Design review of a minibinder against a probable inactive acireductone dioxygenase

Target sequence: MQIWHMEPYPCGDRRLPHHVFPPKKLSPDQLLTLTGVVYYKVDLDDTVAMKKRLSRVRNERKVVSSDVLTINDSTPDFDEKLEDYYEPTTKSQDVVSMVLEGTCYYDVEPEEDEWIRIQLERGDLIVIPQGVSHRFTVTPQNFVQLQRFFPKKPDDVQG

Starting binder, 64 residues: GREMSADERFDRLLRAYEQLLREERASGSPEVRRAARRVLILMLNVYFGEDDGEAIEAVLRRFQ

Co-folded model of the target and the binder:
């Protein structure tokens, strides 16, 4: 996972890095402090560590379902879907996503028009808190396969 | 017949995944890498409250 402040008025292809100049990278702890976004490294090549980390995520985030989102330039309506995903949005539940293969960007907006870009790769899992403005796109690789995890809503938390 | 629990299905798929990872490291095969990713997806779906019993059984038959 790599994290940086975006330039304030990015021009051109949204899939380019768009670092501020000079580049301002952040640690996962700085990301958490500035945005509330939580990072988990899931080692998909160490099955003991993977099971332990995924069990923790399931329990802490009360995950009740999941799906797979696959995006590549062969996807039907690729350009339209990328436009839709790049619209700044908020969710009523935490957004929990892990990269299975490929790469993508999640951008988060902790302050109006101040974007932090998060580059995710295989085994990177993030939690974007409910209510945090965010958007999504691919990198110039034009490929990601993403596992999305769906938490239980508060009114669904009955036993 | 006895139904496998979600935890049992997960653990069996995890062992199949481990075997495919070892095979991928040995061969460098793109086909094995894709197969490993498919098993990983099935395993994650089982772990998070969804599974496809037919797809799981098909995978587990291949690793007997």
């Amino acid at each position: 996972m790599q994290i940086w402040h975006m330039e304030p008025y990015p021009c051109g292809d949204r899939r380019l890095p768009h670092h501020v100049f000079p580049p301002k990278k952040l640690s996962p702890d700085q990301l958490l402090t500035l945005t509330g976004v939580v990072y988990y490294k899931v080692d998909l090549d160490d099955t003991v560590a993977m099971k332990k980390r995924l069990s923790r995520v399931r329990n802490e985030r009360k995950v009740v379902s999941s799906d797979v989102l696959t995006i590549n330039d062969s996807t039907p309506d690729f350009d339209e879907k990328l436009e839709d995903y790049y619209e700044p949005t908020t969710k009523s539940q935490d957004v929990v996503s892990m990269v299975l293969e490929g790469t993508c960007y999640y951008d988060v907006e902790p302050e109006e028009d101040e974007w932090i870009r998060i580059q995710l790769e295989r085994g990177d899992l993030i939690v974007i808190p409910q209510g945090v403005s965010h958007r999504f796109t691919v990198t110039p690789q034009n490929f990601v396969q993403l596992q999305r995890f769906f938490p239980k809503k508060p009114d669904d938390v009955q036993g | 017949g006895r139904e496998m629990s979600a935890d049992e299905r997960f653990d069996r798929l995890l062992r199949a995944y481990e075997q495919l990872l070892r095979e991928e490291r040995a061969s460098g095969s793109p086909e094995v890498r894709r197969a490993a990713r498919r098993v990983l997806i099935l395993m994650l779906n089982v772990y998070f409250g969804e599974d496809d019993g037919e797809a799981i059984e098909a995978v587990l038959r291949r690793f007997q």

The target site has a helical side, carrying T47, M50, K51, L54 and R58, and a strand side, carrying V63 to V68, L100, E101, Q145, Q147 and F149. Target loops contribute L44, D45 and R122. The binder's first helix lies against target T47 and K51, its second reaches across the strands, and the following loop meets target R58 and S65.

All structures and binding effects here are computed, not measured. Each mutant is made from the best design so far, the incumbent, and compared with it. Edits always refer to binder residues.

Mutant 1 is E31A/E50N. Binder E31, in the second helix, has no lasting target contact, while loop residue E50 rests against target S65. The predicted verdict is neutral, and the starting design remains the incumbent. N50 keeps that contact and adds a hydrogen bond to the backbone of target S66, but binder F48 loses its backbone bond to target S65. The two changes may cancel.

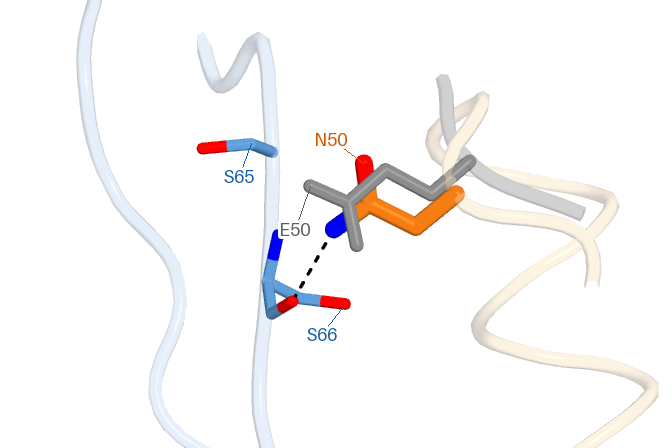
E50N beside target S65 and S66, with the old side chain gray, the new one orange and target residues blue. Dashes in these pictures mark polar contacts in a single prediction; only those that persist from model to model count as bonds in the text.

Mutant 2 is L21K/L44I. Binder L21, in the first helix, touches target D45, and binder L44, in the second, touches target Q147. Here the pair lowers predicted binding. K21 forms a salt bridge with D45 but sits near the like charge of target R122, while I44 reaches target L54 and F149 as well as Q147. Charge repulsion or the fit of a beta-branched side chain in the helix could outweigh the added contacts.

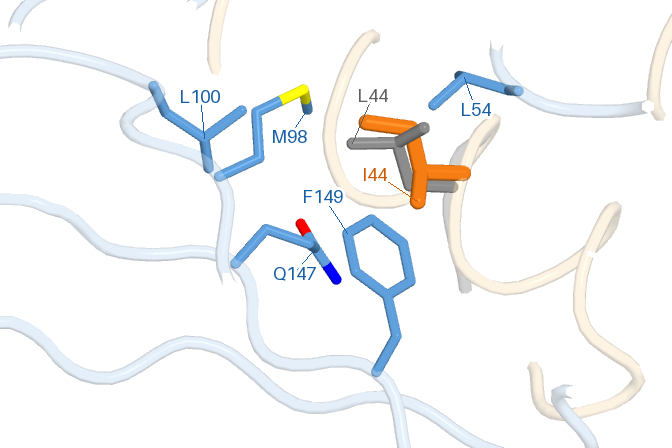
L44I among target L54, M98, L100, Q147 and F149.

Mutant 3, L21K/D51P, again replaces the leucine against target D45, now along with a loop aspartate that makes no regular contact. With these edits, the binder likely ranks alongside the incumbent, and neither is kept. K21 again lies between attraction to target D45 and repulsion from target R122, and P51 stays off the target. This suggests that L44I is the costlier edit in mutant 2.

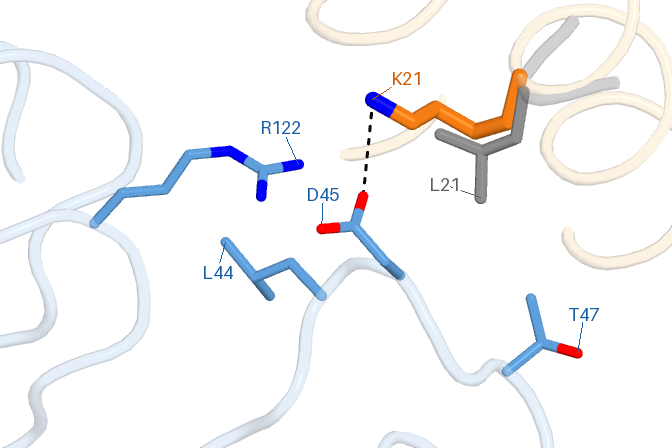
L21K near target L44, D45, T47 and R122.

Mutant 4 is R37G/F48Y. Binder R37, in the second helix, lies against target E101 and hydrogen-bonds to Q145. Loop residue F48 touches target L54, R58, V63 and F149 and shares a backbone hydrogen bond with S65. The pair renders the binder more potent in the prediction, and this mutant becomes the incumbent. G37 gives up the arginine's contacts. Y48 keeps target R58 and V63 but trades L54 and F149 for packing along V64, S65 and S66. Its hydroxyl may favor this more polar strand surface, although the gain cannot be assigned to either edit alone.

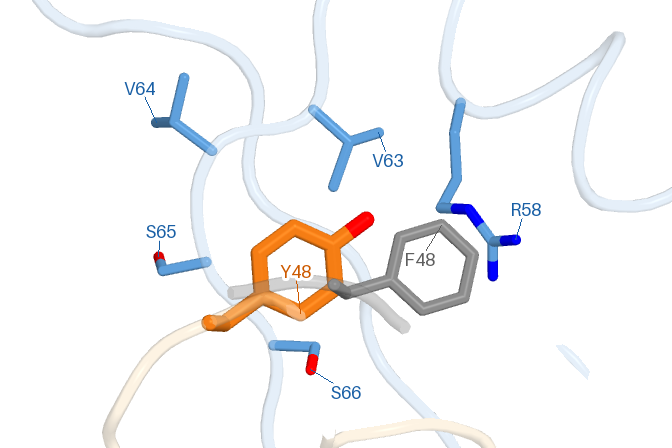
F48Y with target R58 and V63 to S66, the old binder laid onto the new pose.

Mutant 5 is L44I/Y48F. Binder L44 now touches target L100 and Q147, and Y48 lies along target R58 and V63 to S66. What happens to predicted binding is that it goes down. I44 exchanges target L100 for F149, and F48 also turns to F149, leaving V64 to S66. Either shift could be responsible, and isoleucine at 44 has now appeared in two losses.

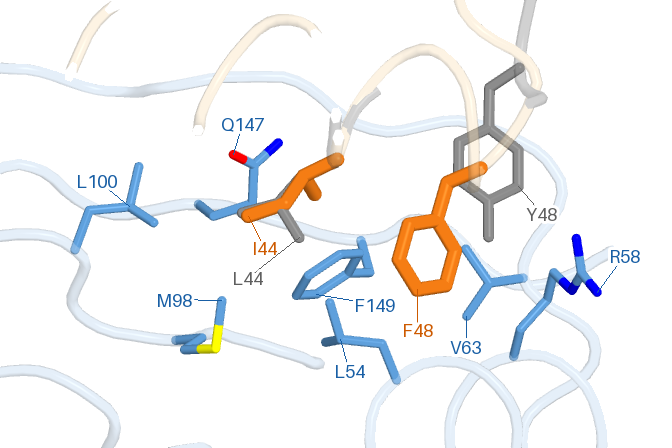
Y48F and L44I near target R58, V63, L100, Q147 and F149, the old binder laid onto the new pose.

Mutant 6, S5T/G37L, changes a loop serine and a second-helix glycine, neither in stable contact with the target. Predicted binding goes up, and both edits join Y48 in the new incumbent. T5 remains off the interface, L37 rests against target E101, and binder R25 gains a hydrogen bond to the backbone of target D45. Leucine plausibly adds packing and supports the helix better than glycine, though a contribution from T5 is not excluded.

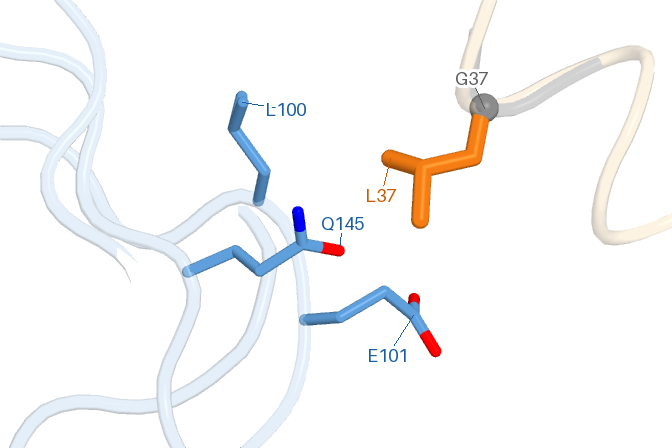
G37L beside target L100, E101 and Q145.

Mutant 7 is E18D/Y48F. Binder E18, in the first helix, touches and hydrogen-bonds to target T47, while Y48 covers target R58 and V63 to S66. The computed verdict is a large loss. D18 preserves both interactions with T47, and F48 returns to its starting contacts, including target L54 and F149. The ring's relocation is the more visible cause, but aspartate also tends to weaken helices.

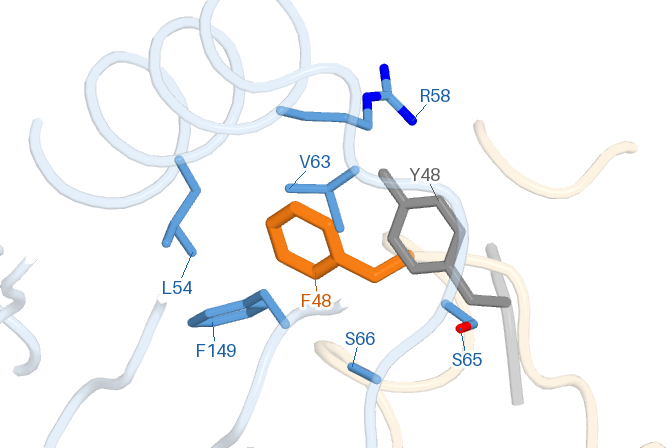
Y48F among target L54, R58, V63, S65 and F149, the old binder laid onto the new pose.

Mutant 8 is N45E/Y47D. Binder N45, in the second helix, hydrogen-bonds to target S66 and Q147, and loop residue Y47 leans on target R58. Here the edits lower modelled binding. E45 finds no stable partner, and D47 holds R58 only through a backbone hydrogen bond. Farther away, binder D11 loses its salt bridge to target K51. The acids apparently replace neither the amide's hydrogen bonds nor the ring's packing.

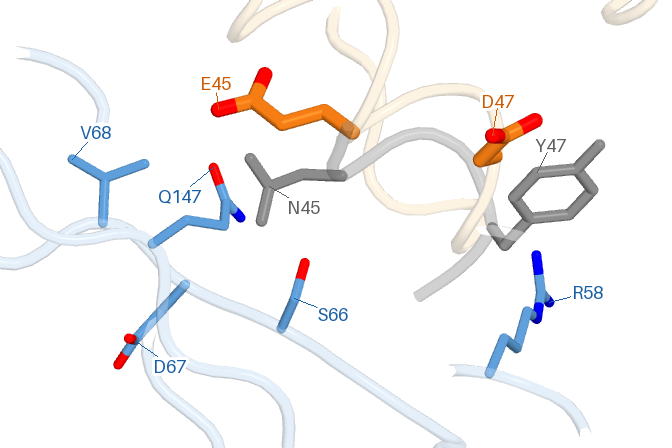
N45E and Y47D with target R58, S66 to V68 and Q147.

Mutant 9, L40V/I41E, alters the second helix where L40 touches target M50 and I41 touches target V68 and L100. With these edits, the binder likely ranks far below the incumbent. V40 still reaches M50, but E41 keeps only V68. Placing a carboxylate against a nonpolar patch is probably costly, and the shorter valine may add to the penalty.

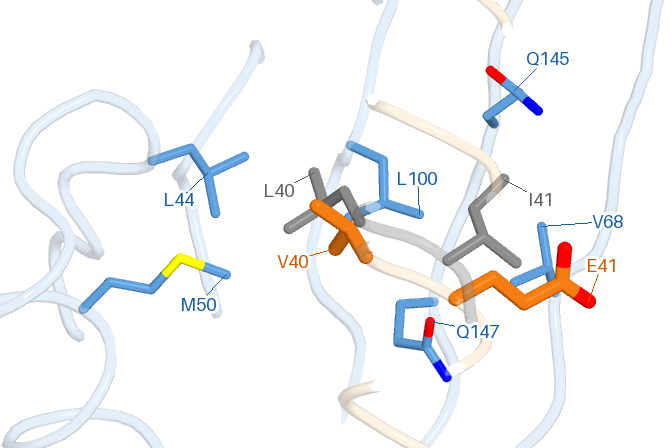
I41E and L40V facing target M50, V68 and L100.

Mutant 10 is F10I/Y47S. Binder F10, in the first helix, lies against target K51, and Y47 against target R58. The pair renders the binder less potent in the model. I10 loses touch with the target, S47 offers only a backbone hydrogen bond to R58, and binder N45 loses its bonds to target S66 and Q147. Broad rings may suit the long lysine and arginine side chains better than these smaller replacements.

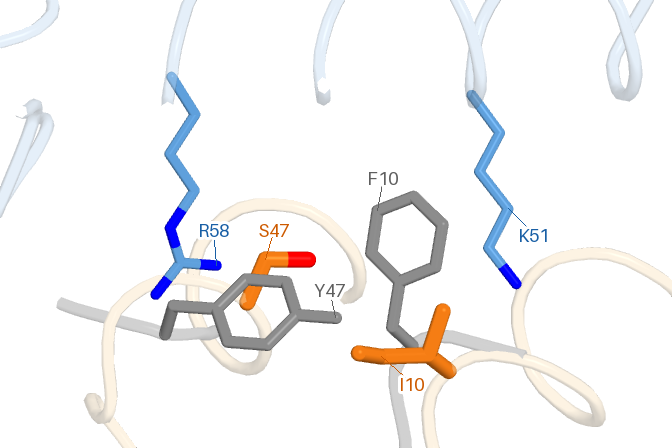
Y47S and F10I with target R58 and K51.

Mutant 11, Y48F/A55G, changes the tyrosine on target R58 and V63 to S66, plus a third-helix alanine without a lasting contact. What happens to computed binding is that it falls sharply. F48 again settles toward target L54 and F149, and G55 makes no stable contact. Reduced strand packing may be compounded by glycine loosening the third helix.

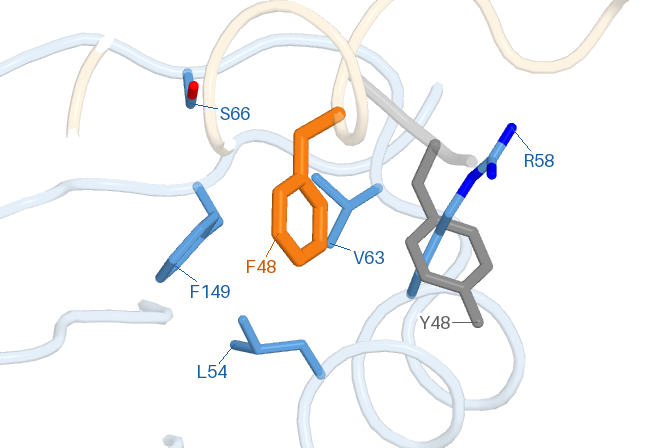
Y48F near target L54, R58, V63, S66 and F149, the old binder laid onto the new pose.

Mutant 12, L21K/Y48F, replaces the leucine on target D45 and the tyrosine on target R58 and the adjacent strand. Predicted binding goes down steeply. K21 bridges to D45 close to target R122, and binder Y17 loses its hydrogen bond to that arginine. F48 touches only target R58, V63 and F149. Since L21K is tolerated in mutant 3, suspicion falls mainly on Y48F, though the backgrounds differ.

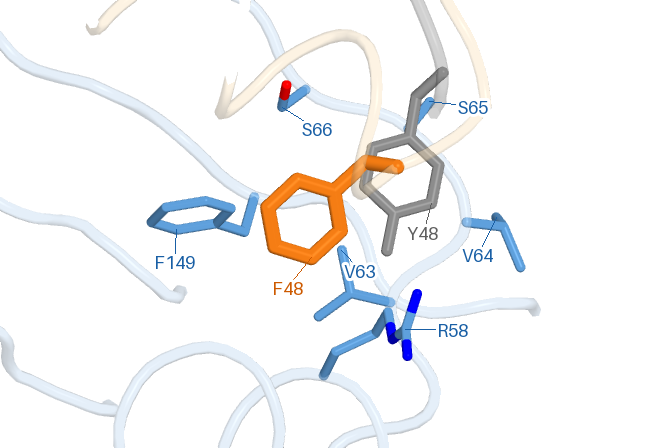
Y48F with target R58, V63 to S66 and F149.

Mutant 13 is R25L/Y48A. Binder R25, in the first helix, hydrogen-bonds to the backbone of target D45, and Y48 spans target R58 and V63 to S66. The predicted verdict is a heavy loss. The model cannot place this binder reliably, so there are no new contacts to interpret. Removing a hold on each side of the site may leave too little to fix its position.

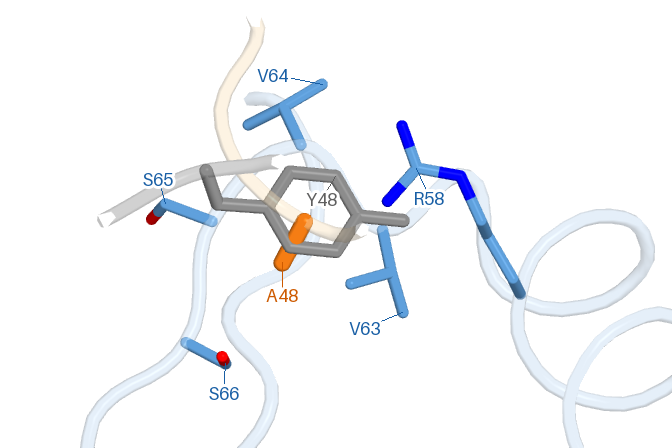
Y48A with target R58 and V63 to S66.

Mutant 14, D11E/L14T, edits the first helix, where D11 forms a salt bridge with target K51 and L14 touches target T47 and K51. Here the pair lowers expected binding. E11 keeps the bridge, and T14 keeps both contacts while adding a hydrogen bond to K51, so the local contacts do not explain the loss. Binder Y17 and M43 both leave target M50, which hints at poorer packing nearby.

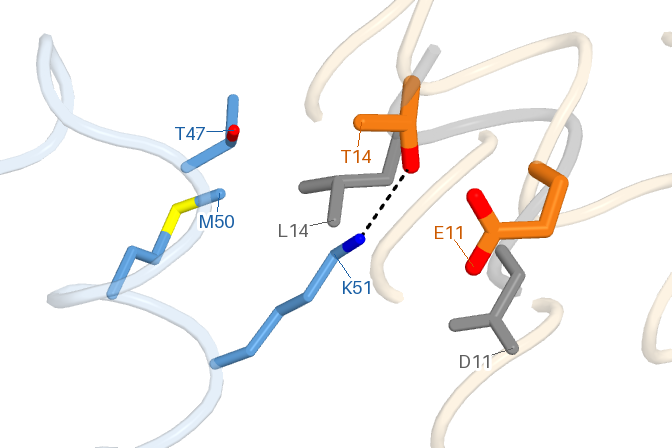
L14T and D11E beside target T47, M50 and K51.

Mutant 15 is Y48F/E50N. Binder Y48 lies on target R58 and V63 to S66, while E50 has no persistent contact in this incumbent. With these edits, the binder is expected to rank well below the incumbent. N50 bonds to the backbone of target S66, F48 moves back toward target L54 and F149, and binder N45 loses its bond to target Q147. E50N is tolerated in mutant 1, so losing the tyrosine is again the likelier cause.

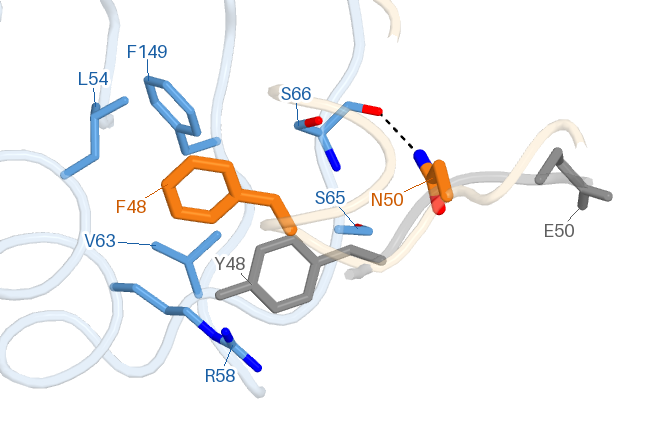
Y48F and E50N with target L54, R58, V63, S65, S66 and F149, the old binder laid onto the new pose.

Mutant 16, F10E/L40W, replaces the ring against target K51 and the leucine against target M50. The edits render the binder far less potent in the prediction. No trustworthy bound arrangement emerges, so any explanation is tentative. Tryptophan may be too bulky for the space by M50, and glutamate may not make up for lost aromatic packing even beside a lysine.

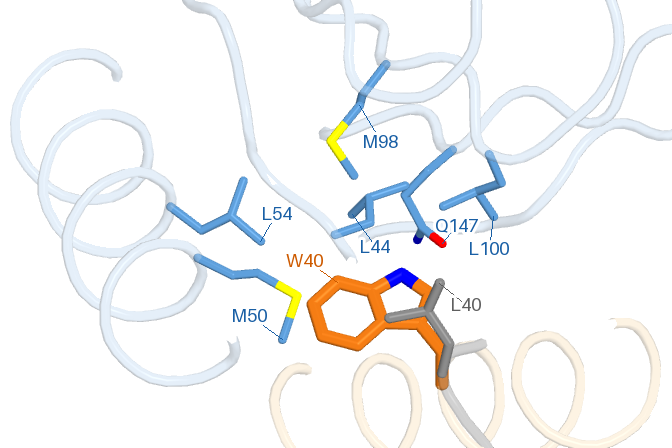
L40W with target L44, M50, L54, M98, L100 and Q147.

Mutant 17 is R33L/Y48M. Binder R33, in the second helix, forms a salt bridge with target E101 near the like charge of target R122, and Y48 covers target R58 and V63 to S66. Modelled binding goes down by a wide margin. L33 has no stable contact, while M48 follows the strand and reaches target F149 but misses R58. The lost bridge and the lost ring could both matter.

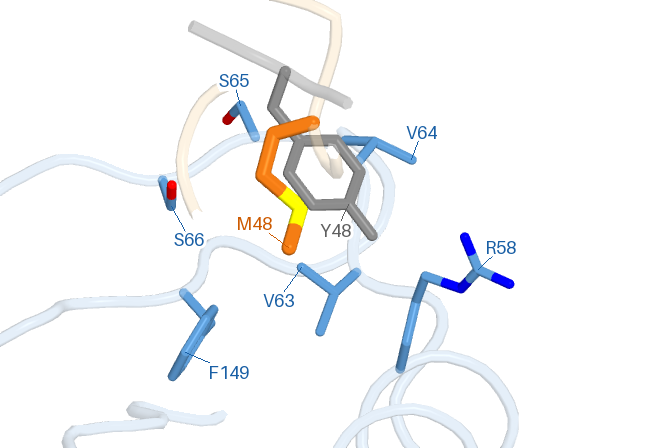
Y48M among target R58, V63 to S66 and F149.

Mutant 18, R33H/N45W, changes the arginine paired with target E101 and the asparagine bonded to target S66 and Q147. For this pair, predicted binding drops sharply. H33 makes a hydrogen bond to E101 in place of the salt bridge, and W45 rests on target V68 without the amide's bonds. Extra nonpolar bulk seems a poor exchange for these polar interactions.

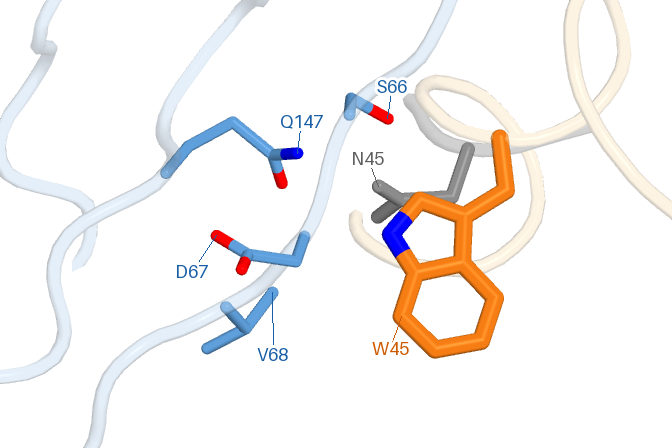
N45W beside target S66, D67, V68 and Q147.

Mutant 19 is I41T/N45T. Binder I41 covers target V68 and L100, and N45 hydrogen-bonds to target S66 and Q147. The computed verdict is a large loss. T41 retains only V68, T45 merely grazes the asparagine's partners, and binder Y48 slips off target V64 and S66. Threonine is probably too small and polar at 41 and lacks the amide's reach at 45.

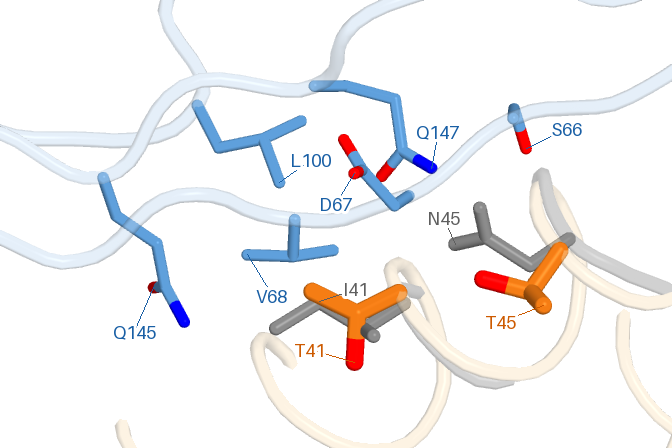
I41T and N45T facing target S66, V68, L100 and Q147.

The best design overall is mutant 6. It differs from the start by S5T/R37L/F48Y and is predicted to bind far better, with a confidently modelled interface.

Final binder: GREMTADERFDRLLRAYEQLLREERASGSPEVRRAALRVLILMLNVYYGEDDGEAIEAVLRRFQ

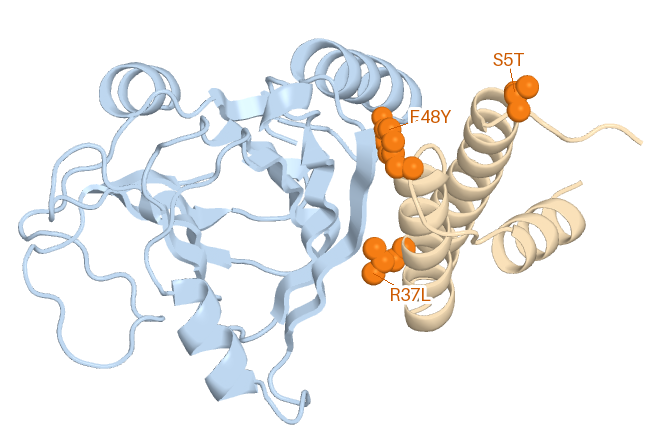
The whole final complex, with the target pale blue, the binder pale orange and the side chains changed by S5T/R37L/F48Y as orange spheres.

On the strand side, the predictions favor tyrosine at binder position 48, lying across target R58 and V63 to S66. Every mutant that replaces it with phenylalanine, methionine or alanine fares worse, although each carries a second edit. In the binder's second helix, they favor arginine at 33 and leucine at 37 against target E101, leucine at 40 against target M50, isoleucine at 41 over target V68 and L100, and leucine at 44 by target Q147. Position 45 is best served by asparagine, whose amide bonds to both target S66 and Q147.

On the helical side, the favored design keeps aromatic rings at binder 10 and 47 against target K51 and R58, aspartate at 11 paired with K51, and leucine at 14 and glutamate at 18 on target T47. Binder Y17 links target L44, T47, M50 and R122, but no edit tests it. As far as paired edits can show, the predictions disfavor charged or small polar residues at binder 41, beta-branched replacements at 14, 40, 44 and 45, tryptophan at 40 or 45, and removal of the interface rings. They give little reason to trade existing packing for an extra hydrogen bond or salt bridge.